The target was a phage transcriptional regulator of the ArpU family, from Lactobacillales (possibly a single domain of the protein).

Target sequence: MTTLLPDVDVEATKKNARRVLRQYSRLEREAGKNYSQRLTVEISDMPRGSASIKSTPIEDMVTKKVTAEKKVWEILEAIYLLPRLSKEILWYSYIDKDHWSVTKIARALDYSDKAIEKYKSRALIEFAEAYHAKQLTVYKMYD

Starting nanobody, numbered sequentially like the target: EVQLVESGGGLVQAGGSLRLSCVASGINSRLNMNAWYRQPPGNERDWVATIAPSWTRYADSVKGRFTVSRDNAKNTLYLQMNSLEPEDTATYYCWDMLREIWGQGTLVTVSS

Predicted starting complex, target first:
Amino acid sequence: MTTLLPDVDVEATKKNARRVLRQYSRLEREAGKNYSQRLTVEISDMPRGSASIKSTPIEDMVTKKVTAEKKVWEILEAIYLLPRLSKEILWYSYIDKDHWSVTKIARALDYSDKAIEKYKSRALIEFAEAYHAKQLTVYKMYD
Amino acid sequence: EVQLVESGGGLVQAGGSLRLSCVASGINSRLNMNAWYRQPPGNERDWVATIAPSWTRYADSVKGRFTVSRDNAKNTLYLQMNSLEPEDTATYYCWDMLREIWGQGTLVTVSS
Repeated sequence: MTTLLPDVDVEATKKNARRVLRQYSRLEREAGKNYSQRLTVEISDMPRGSASIKSTPIEDMVTKKVTAEKKVWEILEAIYLLPRLSKEILWYSYIDKDHWSVTKIARALDYSDKAIEKYKSRALIEFAEAYHAKQLTVYKMYD
Repeated sequence: EVQLVESGGGLVQAGGSLRLSCVASGINSRLNMNAWYRQPPGNERDWVATIAPSWTRYADSVKGRFTVSRDNAKNTLYLQMNSLEPEDTATYYCWDMLREIWGQGTLVTVSS
């Protein structure tokens, strides 16, 4: 009996989700550093015919902080959209500074390790679907 | 089970300040992403502020007057409210976003 697979490549989609989620700690550090020194960016008033938009070390650093902050927010918004169990599993796995193991999460939530592994796999797919910044869901190509 | 308990509410005159506290207690009560909401008398709950480990966000109506902060060692969330106005009168609730639980609230009354 041939099983009809969903159009989603589950393993590739989970890999994409993990790749984004694993960046969180670095992005959070970049966004949080010098948070009080954030500048308002209103650069559209410069004359077009000049070298008015130039990259300086200070402007480059501010741009990187704003981009990191935006990406942190995009990750957290996607997590916020998930069902409660999925939110908790991904938060403890990737957002919490201690990056909890499956065993620690299972004890905390009163589930078996096997159940948490299954729910974490589902949560990664849900995250990929909720993430707005780019498409993380991978679809299988049929020949 | 985690519980959230707010305190610090009371009666204050317009222009005054209050500092609210929300203590998270219980097994695994570590703070994560938390928020303050408020419910004015006879109205629905309105979002006030959100805090995560490295960032905060505020409703437009409280920007510049309210500051949310946290003490992770004490599992305590704070809301510093300055320049209070009568329209800030409400029951203030803290909320744990991940666990989807509310505290019982603390009443703030701002008189003119």

None of these binders was made or assayed; all structures and binding effects are computational predictions.

## Variant 1: Asn28→Gly

In CDR1 of the starting design, the first reference, Asn28 only grazed target Trp100 and Ala108. Predicted scoring placed Asn28→Gly below the reference, and it was dropped. The variant could not be positioned reliably on the target. Such faint contacts hardly explain the loss, although glycine may have made the loop too flexible.

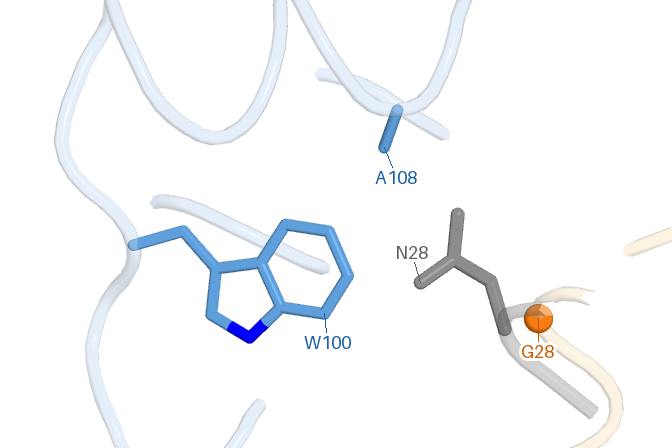
Asn28→Gly beside target Trp100 and Ala108, with the old side chain gray, the new one orange and target residues blue. Each close-up shows one of several predicted models, with close polar atoms joined by dashes; some don't hold up in repeat predictions, and the text doesn't count them.

## Variant 2: Asn32→Val

Binder Asn32, also in CDR1, lay against target Trp91. The Asn32→Val variant's affinity was estimated to be lower than that of the reference, so asparagine stayed. No dependable binding geometry emerged. Valine is branched close to the backbone and lacks asparagine's polar amide, and either difference could have disturbed the loop beside the tryptophan.

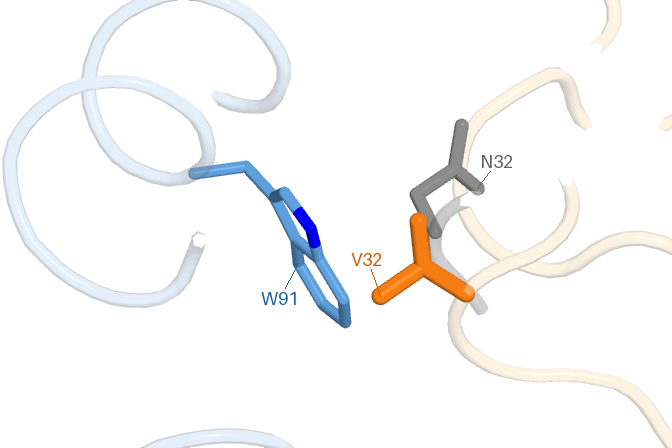
Asn32→Val with target Trp91.

## Variant 3: Trp55→Phe

Trp55 in the binder's CDR2 rested on Trp73 and Leu76 of a target helix. With Trp55→Phe, the modelled association seemed to improve, and this variant became the reference. Phe55 kept those partners and added target Val72. Elsewhere, binder Met33 reached target Trp73 and Leu76, and binder Leu98 reached target Tyr92. The smaller ring probably let the nanobody settle closer against this hydrophobic surface.

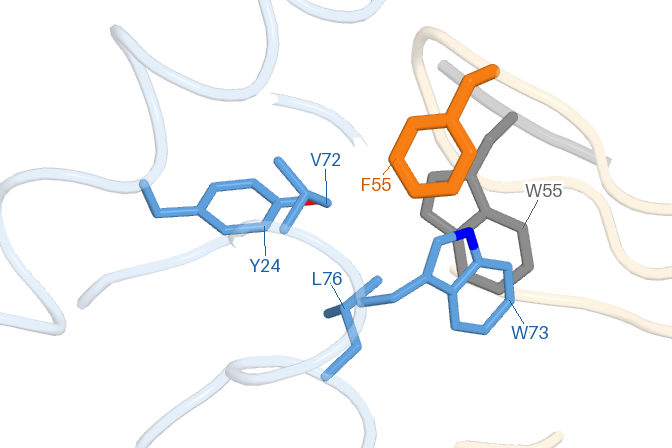
Trp55→Phe with target Tyr24, Val72, Trp73 and Leu76.

## Variant 4: Leu98→Glu

Binder Leu98, in CDR3, nestled among target Lys87, Glu88, Trp91 and Tyr92. Computed scoring put Leu98→Glu far below the reference, and it was discarded. The model gave no trustworthy complex. Despite the nearby lysine, a carboxylate would likely be costly to bury against aromatic rings and could be repelled by target Glu88.

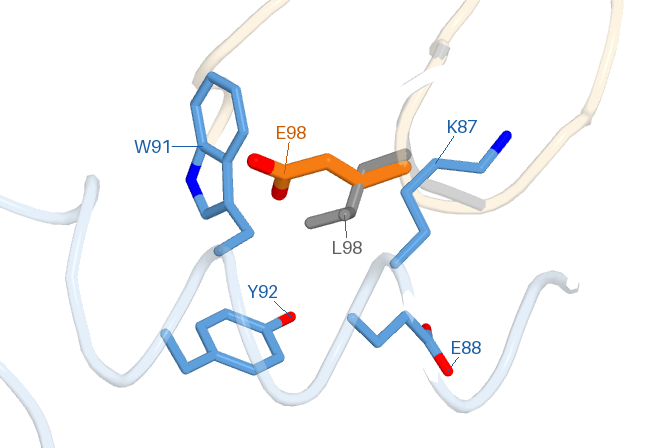
Leu98→Glu, laid onto the earlier design's pose, with target Lys87, Glu88, Trp91 and Tyr92.

## Variant 5: Phe55→Tyr

The binder's Phe55 contacted target Val72, Trp73 and Leu76. The Phe55→Tyr variant's estimated affinity was close to that of the reference, which remained in place. Tyr55 touched only target Trp73, and binder Met33 lost its contact with that residue. The hydroxyl appeared to be tolerated here, though the reduced packing does not explain why.

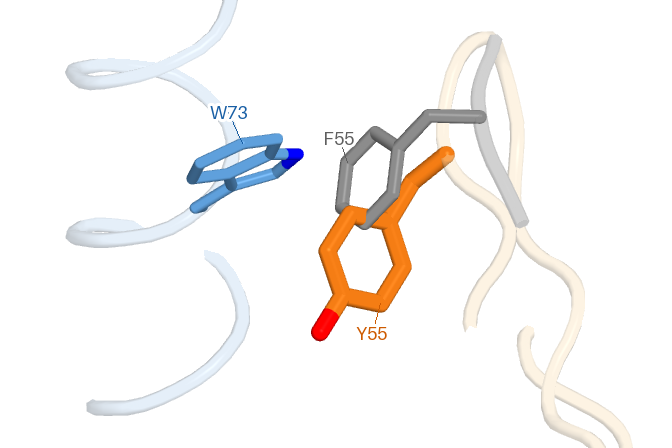
Phe55→Tyr with target Trp73, the old binder laid onto the new pose.

## Variant 6: Arg30→Gly

Arg30 in CDR1 formed salt bridges with Asp96 and Asp98 in a target loop, while lying near the likewise positive target Lys97. With Arg30→Gly, the predicted association seemed to deteriorate, and arginine was retained. Gly30 made no persistent contact with the target. The attraction to the aspartates had presumably outweighed any repulsion from the lysine.

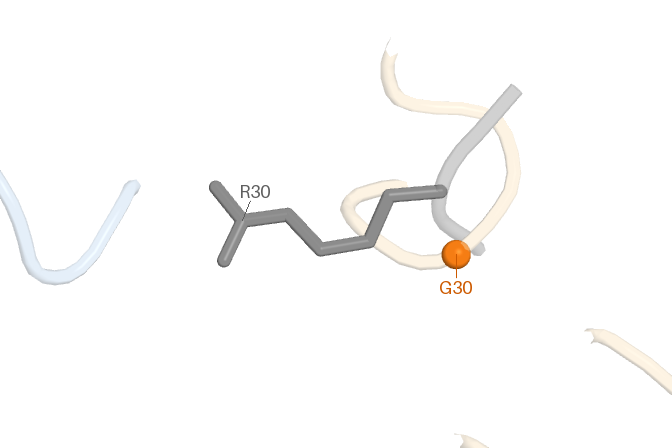
Arg30→Gly, with the old binder laid onto the new pose and no target residue near enough to be drawn.

## Variant 7: Asn32→Tyr

This mutation again replaced binder Asn32, the CDR1 neighbor of target Trp91. Predicted scoring placed Asn32→Tyr far below the reference, and it was not kept. The variant's placement on the target was uncertain. Aromatic rings can stack on tryptophan, but there may have been too little room. Together with the valine result, this suggested a preference for a compact polar side chain.

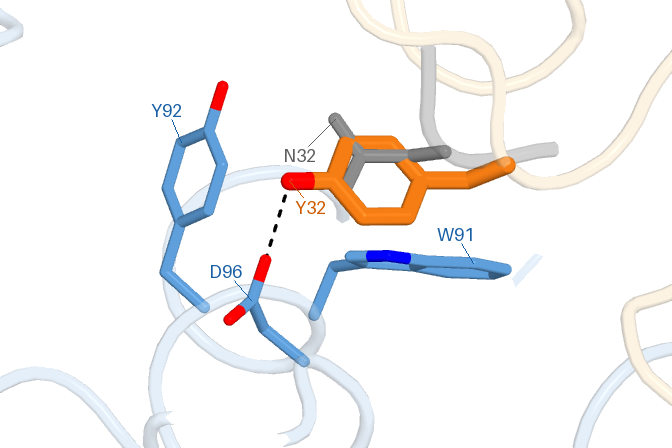
Asn32→Tyr with target Trp91, Tyr92 and Asp96.

## Variant 8: Leu98→Ala

Leu98 of CDR3, in contact with target Lys87, Glu88, Trp91 and Tyr92, was shortened to alanine. The variant's affinity was estimated to be far lower than that of the reference, so leucine stayed. No convincing binding mode was found. Because alanine introduces no charge, the result suggested that the site needed nonpolar bulk, which glutamate had also failed to supply.

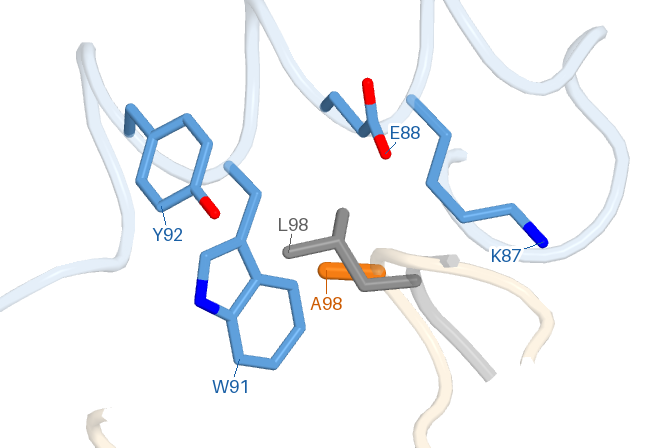
Leu98→Ala with target Lys87, Glu88, Trp91 and Tyr92.

## Variant 9: Pro53→Ser

Pro53 in the binder's CDR2 leaned against target Glu28. With Pro53→Ser, the computed association seemed to improve, and the mutation joined Phe55 in a new reference. Ser53 hydrogen-bonded to target Glu28. Binder Phe55 left target Leu76 and gained Glu28, Ala31 and Glu69, while binder Leu98 lost contact with target Tyr92. Unlike proline, serine can donate hydrogen bonds to a carboxylate. That ability, perhaps with a freer backbone that let Phe55 shift, plausibly explained the gain.

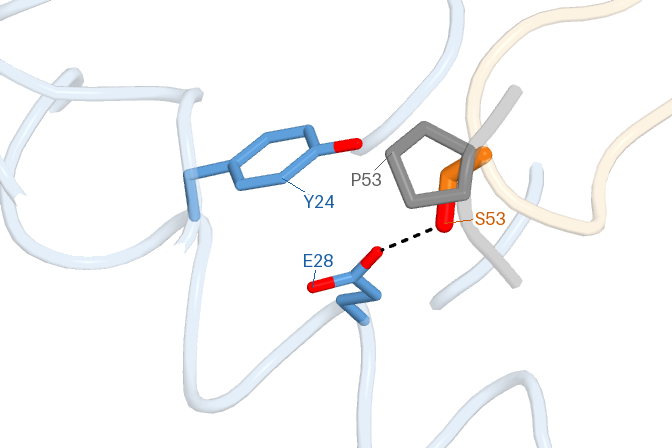
Pro53→Ser with target Tyr24 and Glu28.

## Variant 10: Glu100→Asp

Binder Glu100, in CDR3, lay along target Arg84 and Lys87 and formed a salt bridge with the lysine. Computed scoring placed Glu100→Asp level with the reference, and it was not adopted. Asp100 preserved the salt bridge but not the packing. Binder Ala52 now touched target Trp73, and binder Arg30 was no longer close to target Lys97. Charge apparently mattered more than side-chain length.

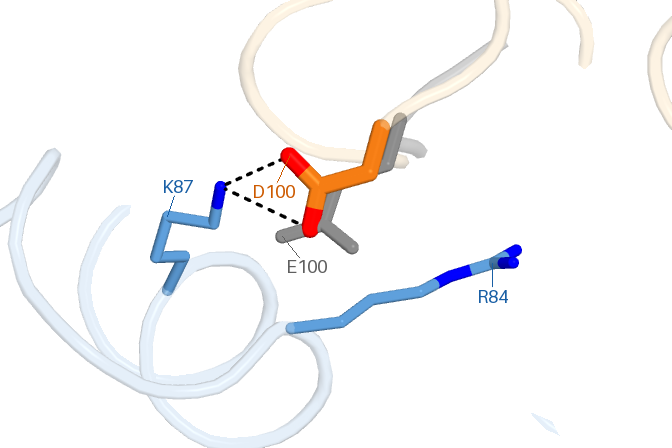
Glu100→Asp with target Arg84 and Lys87.

## Variant 11: Leu98→Ile

In the reference carrying Ser53 and Phe55, Leu98 of CDR3 contacted target Glu88 and Trp91. The Leu98→Ile variant's affinity was estimated to be higher, and it became the reference. Ile98 retained those contacts and added target Lys87. In CDR1, Asn28 gained packing against target Trp100 and Arg30 against target Lys97, although binder Arg99 lost a backbone hydrogen bond to target Arg84. Isoleucine preserves the nonpolar volume that alanine and glutamate lacked, and its different branching probably fitted the site more closely.

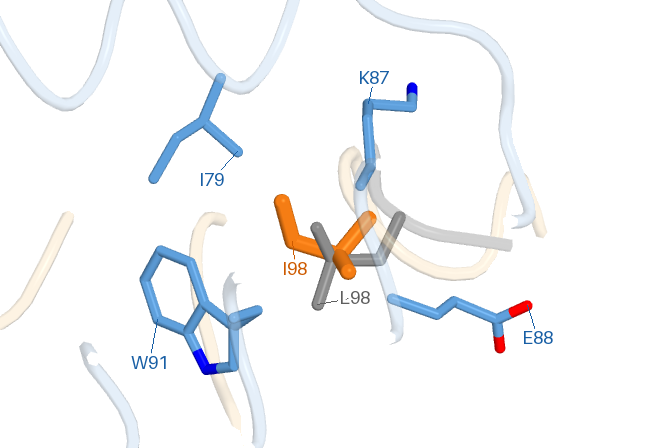
Leu98→Ile with target Ile79, Lys87, Glu88 and Trp91.

## Variant 12: Glu100→Asp

Glu100→Asp was next introduced alongside Ile98, in a reference where binder Glu100 still lay against target Arg84 and Lys87 and paired with the lysine's charge. The modelled association seemed to hold, and the reference was unchanged. Asp100 again kept only the salt bridge. Binder Arg99 recovered its backbone hydrogen bond to target Arg84, while binder Arg30 stopped packing against target Lys97. Either acid thus appeared sufficient in both backgrounds.

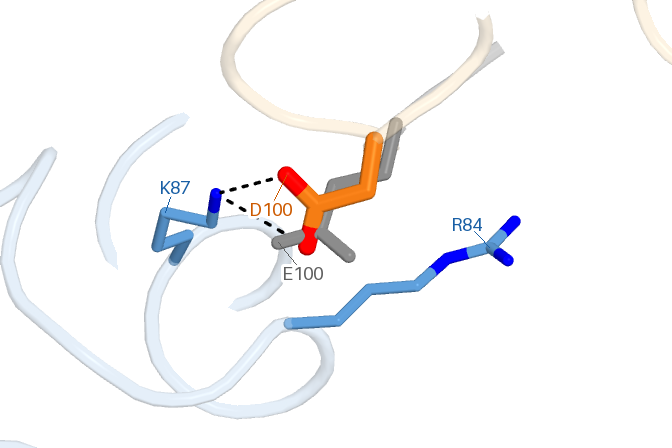
Glu100→Asp with target Arg84 and Lys87.

## Variant 13: Asn28→Phe

Asn28 of CDR1 now rested against target Trp100. Predicted scoring put Asn28→Phe on a par with the reference, and asparagine was kept. Phe28 spread across target Trp100, Lys104 and Ala108, but binder Arg30 lost its packing against target Lys97. These changes may have cancelled out, or added surface at this position may have been worth little. Given the glycine result, having a side chain seemed more important than its size.

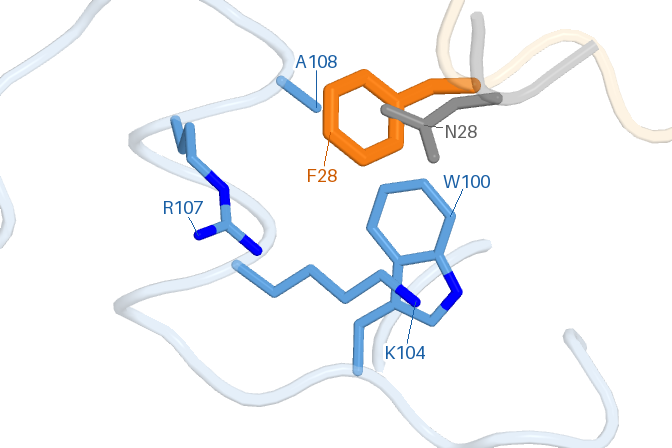
Asn28→Phe with target Trp100, Lys104, Arg107 and Ala108.

## Variant 14: Arg99→Phe

Binder Arg99, in CDR3, hydrogen-bonded to target Tyr92. The Arg99→Phe variant's estimated affinity was far lower than that of the reference, and it was rejected. Phe99 lacked that bond and made only a backbone hydrogen bond to target Arg84. In CDR1, Arg30 moved away from target Lys97 and onto target Trp100, which binder Asn28 no longer touched. Losing the bond to tyrosine probably contributed, as may the removal of a positive charge near target Glu88.

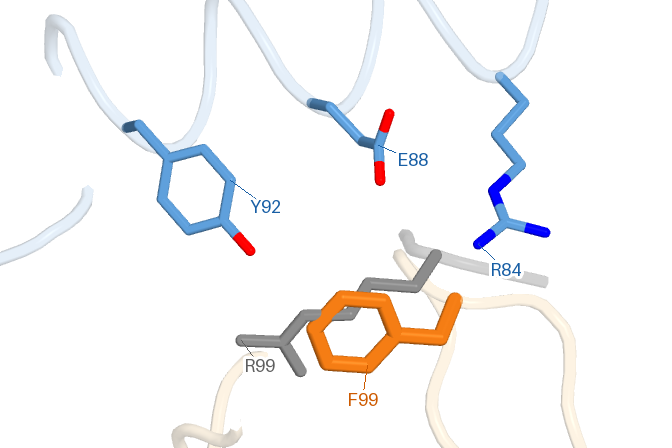
Arg99→Phe with target Arg84, Glu88 and Tyr92.

## Variant 15: Phe55→Tyr

With Ser53 and Ile98 present, Phe55 of CDR2 sat among target Glu28, Ala31, Glu69, Val72 and Trp73. With Phe55→Tyr, the predicted association seemed to deteriorate, and phenylalanine was retained. Tyr55 again touched only target Trp73, and binder Arg30 lost its packing against target Lys97. The same mutation had been neutral in variant 5. Phenylalanine now had a more enclosed seat, which probably left less room for a hydroxyl and more packing to lose.

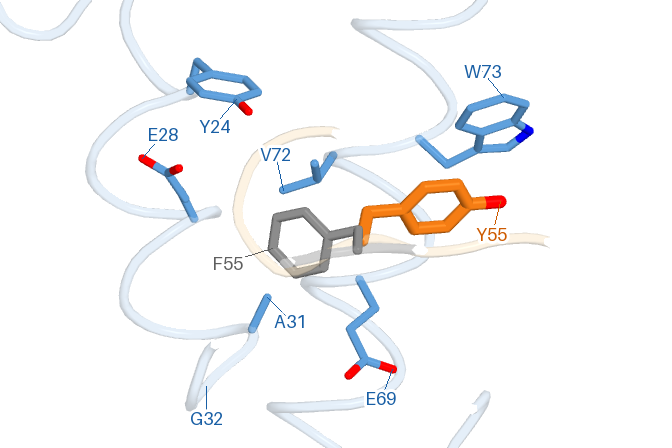
Phe55→Tyr with target Tyr24, Glu28, Ala31, Gly32, Glu69, Val72 and Trp73.

## Final design and target preferences

The best design overall was variant 11, carrying Pro53→Ser/Trp55→Phe/Leu98→Ile. It was predicted to bind far better than the starting nanobody, and its interface was modelled with confidence.

Final sequence: EVQLVESGGGLVQAGGSLRLSCVASGINSRLNMNAWYRQPPGNERDWVATIASSFTRYADSVKGRFTVSRDNAKNTLYLQMNSLEPEDTATYYCWDMIREIWGQGTLVTVSS

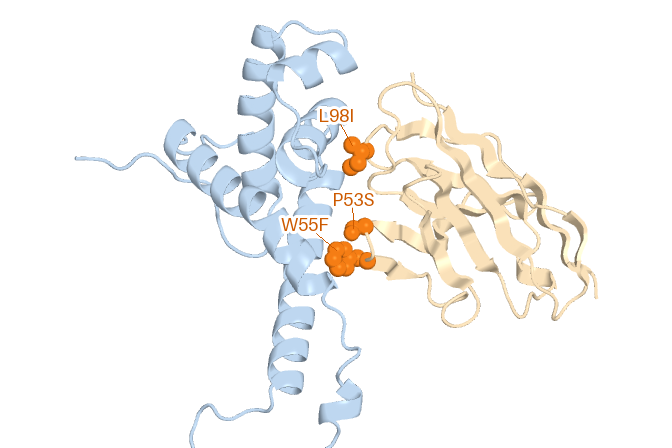
The whole final complex, with the target pale blue, the binder pale orange and side chains that differ from the start as orange spheres.

The predictions favored closely fitting nonpolar side chains at two sites. Binder position 55, against target Ala31, Val72 and Trp73, did best with phenylalanine. Tryptophan was less favorable, and tyrosine was neutral or detrimental depending on the background. Binder position 98, beside target Lys87, Glu88 and Trp91, favored isoleucine over leucine, and shrinking or charging it carried a large predicted penalty. Binder Met33, Thr50, Arg57 and Met97 added packing across target Trp73, Leu76, Tyr80 and Trp91, with Arg57 also pairing with target Glu77, but these positions were not varied.

Around this core, the predictions favored complementary polar groups on the binder: a hydrogen-bond donor such as Ser53 for target Glu28, Arg30 for target Asp96 and Asp98, Arg99 for target Tyr92, and either acid at position 100 for target Lys87. They also favored keeping the compact Asn32 beside target Trp91 and a side chain at binder position 28. They argued against glycine at binder positions 28 and 30, valine at 32 and, most strongly, alanine or glutamate at 98, tyrosine at 32 and phenylalanine at 99.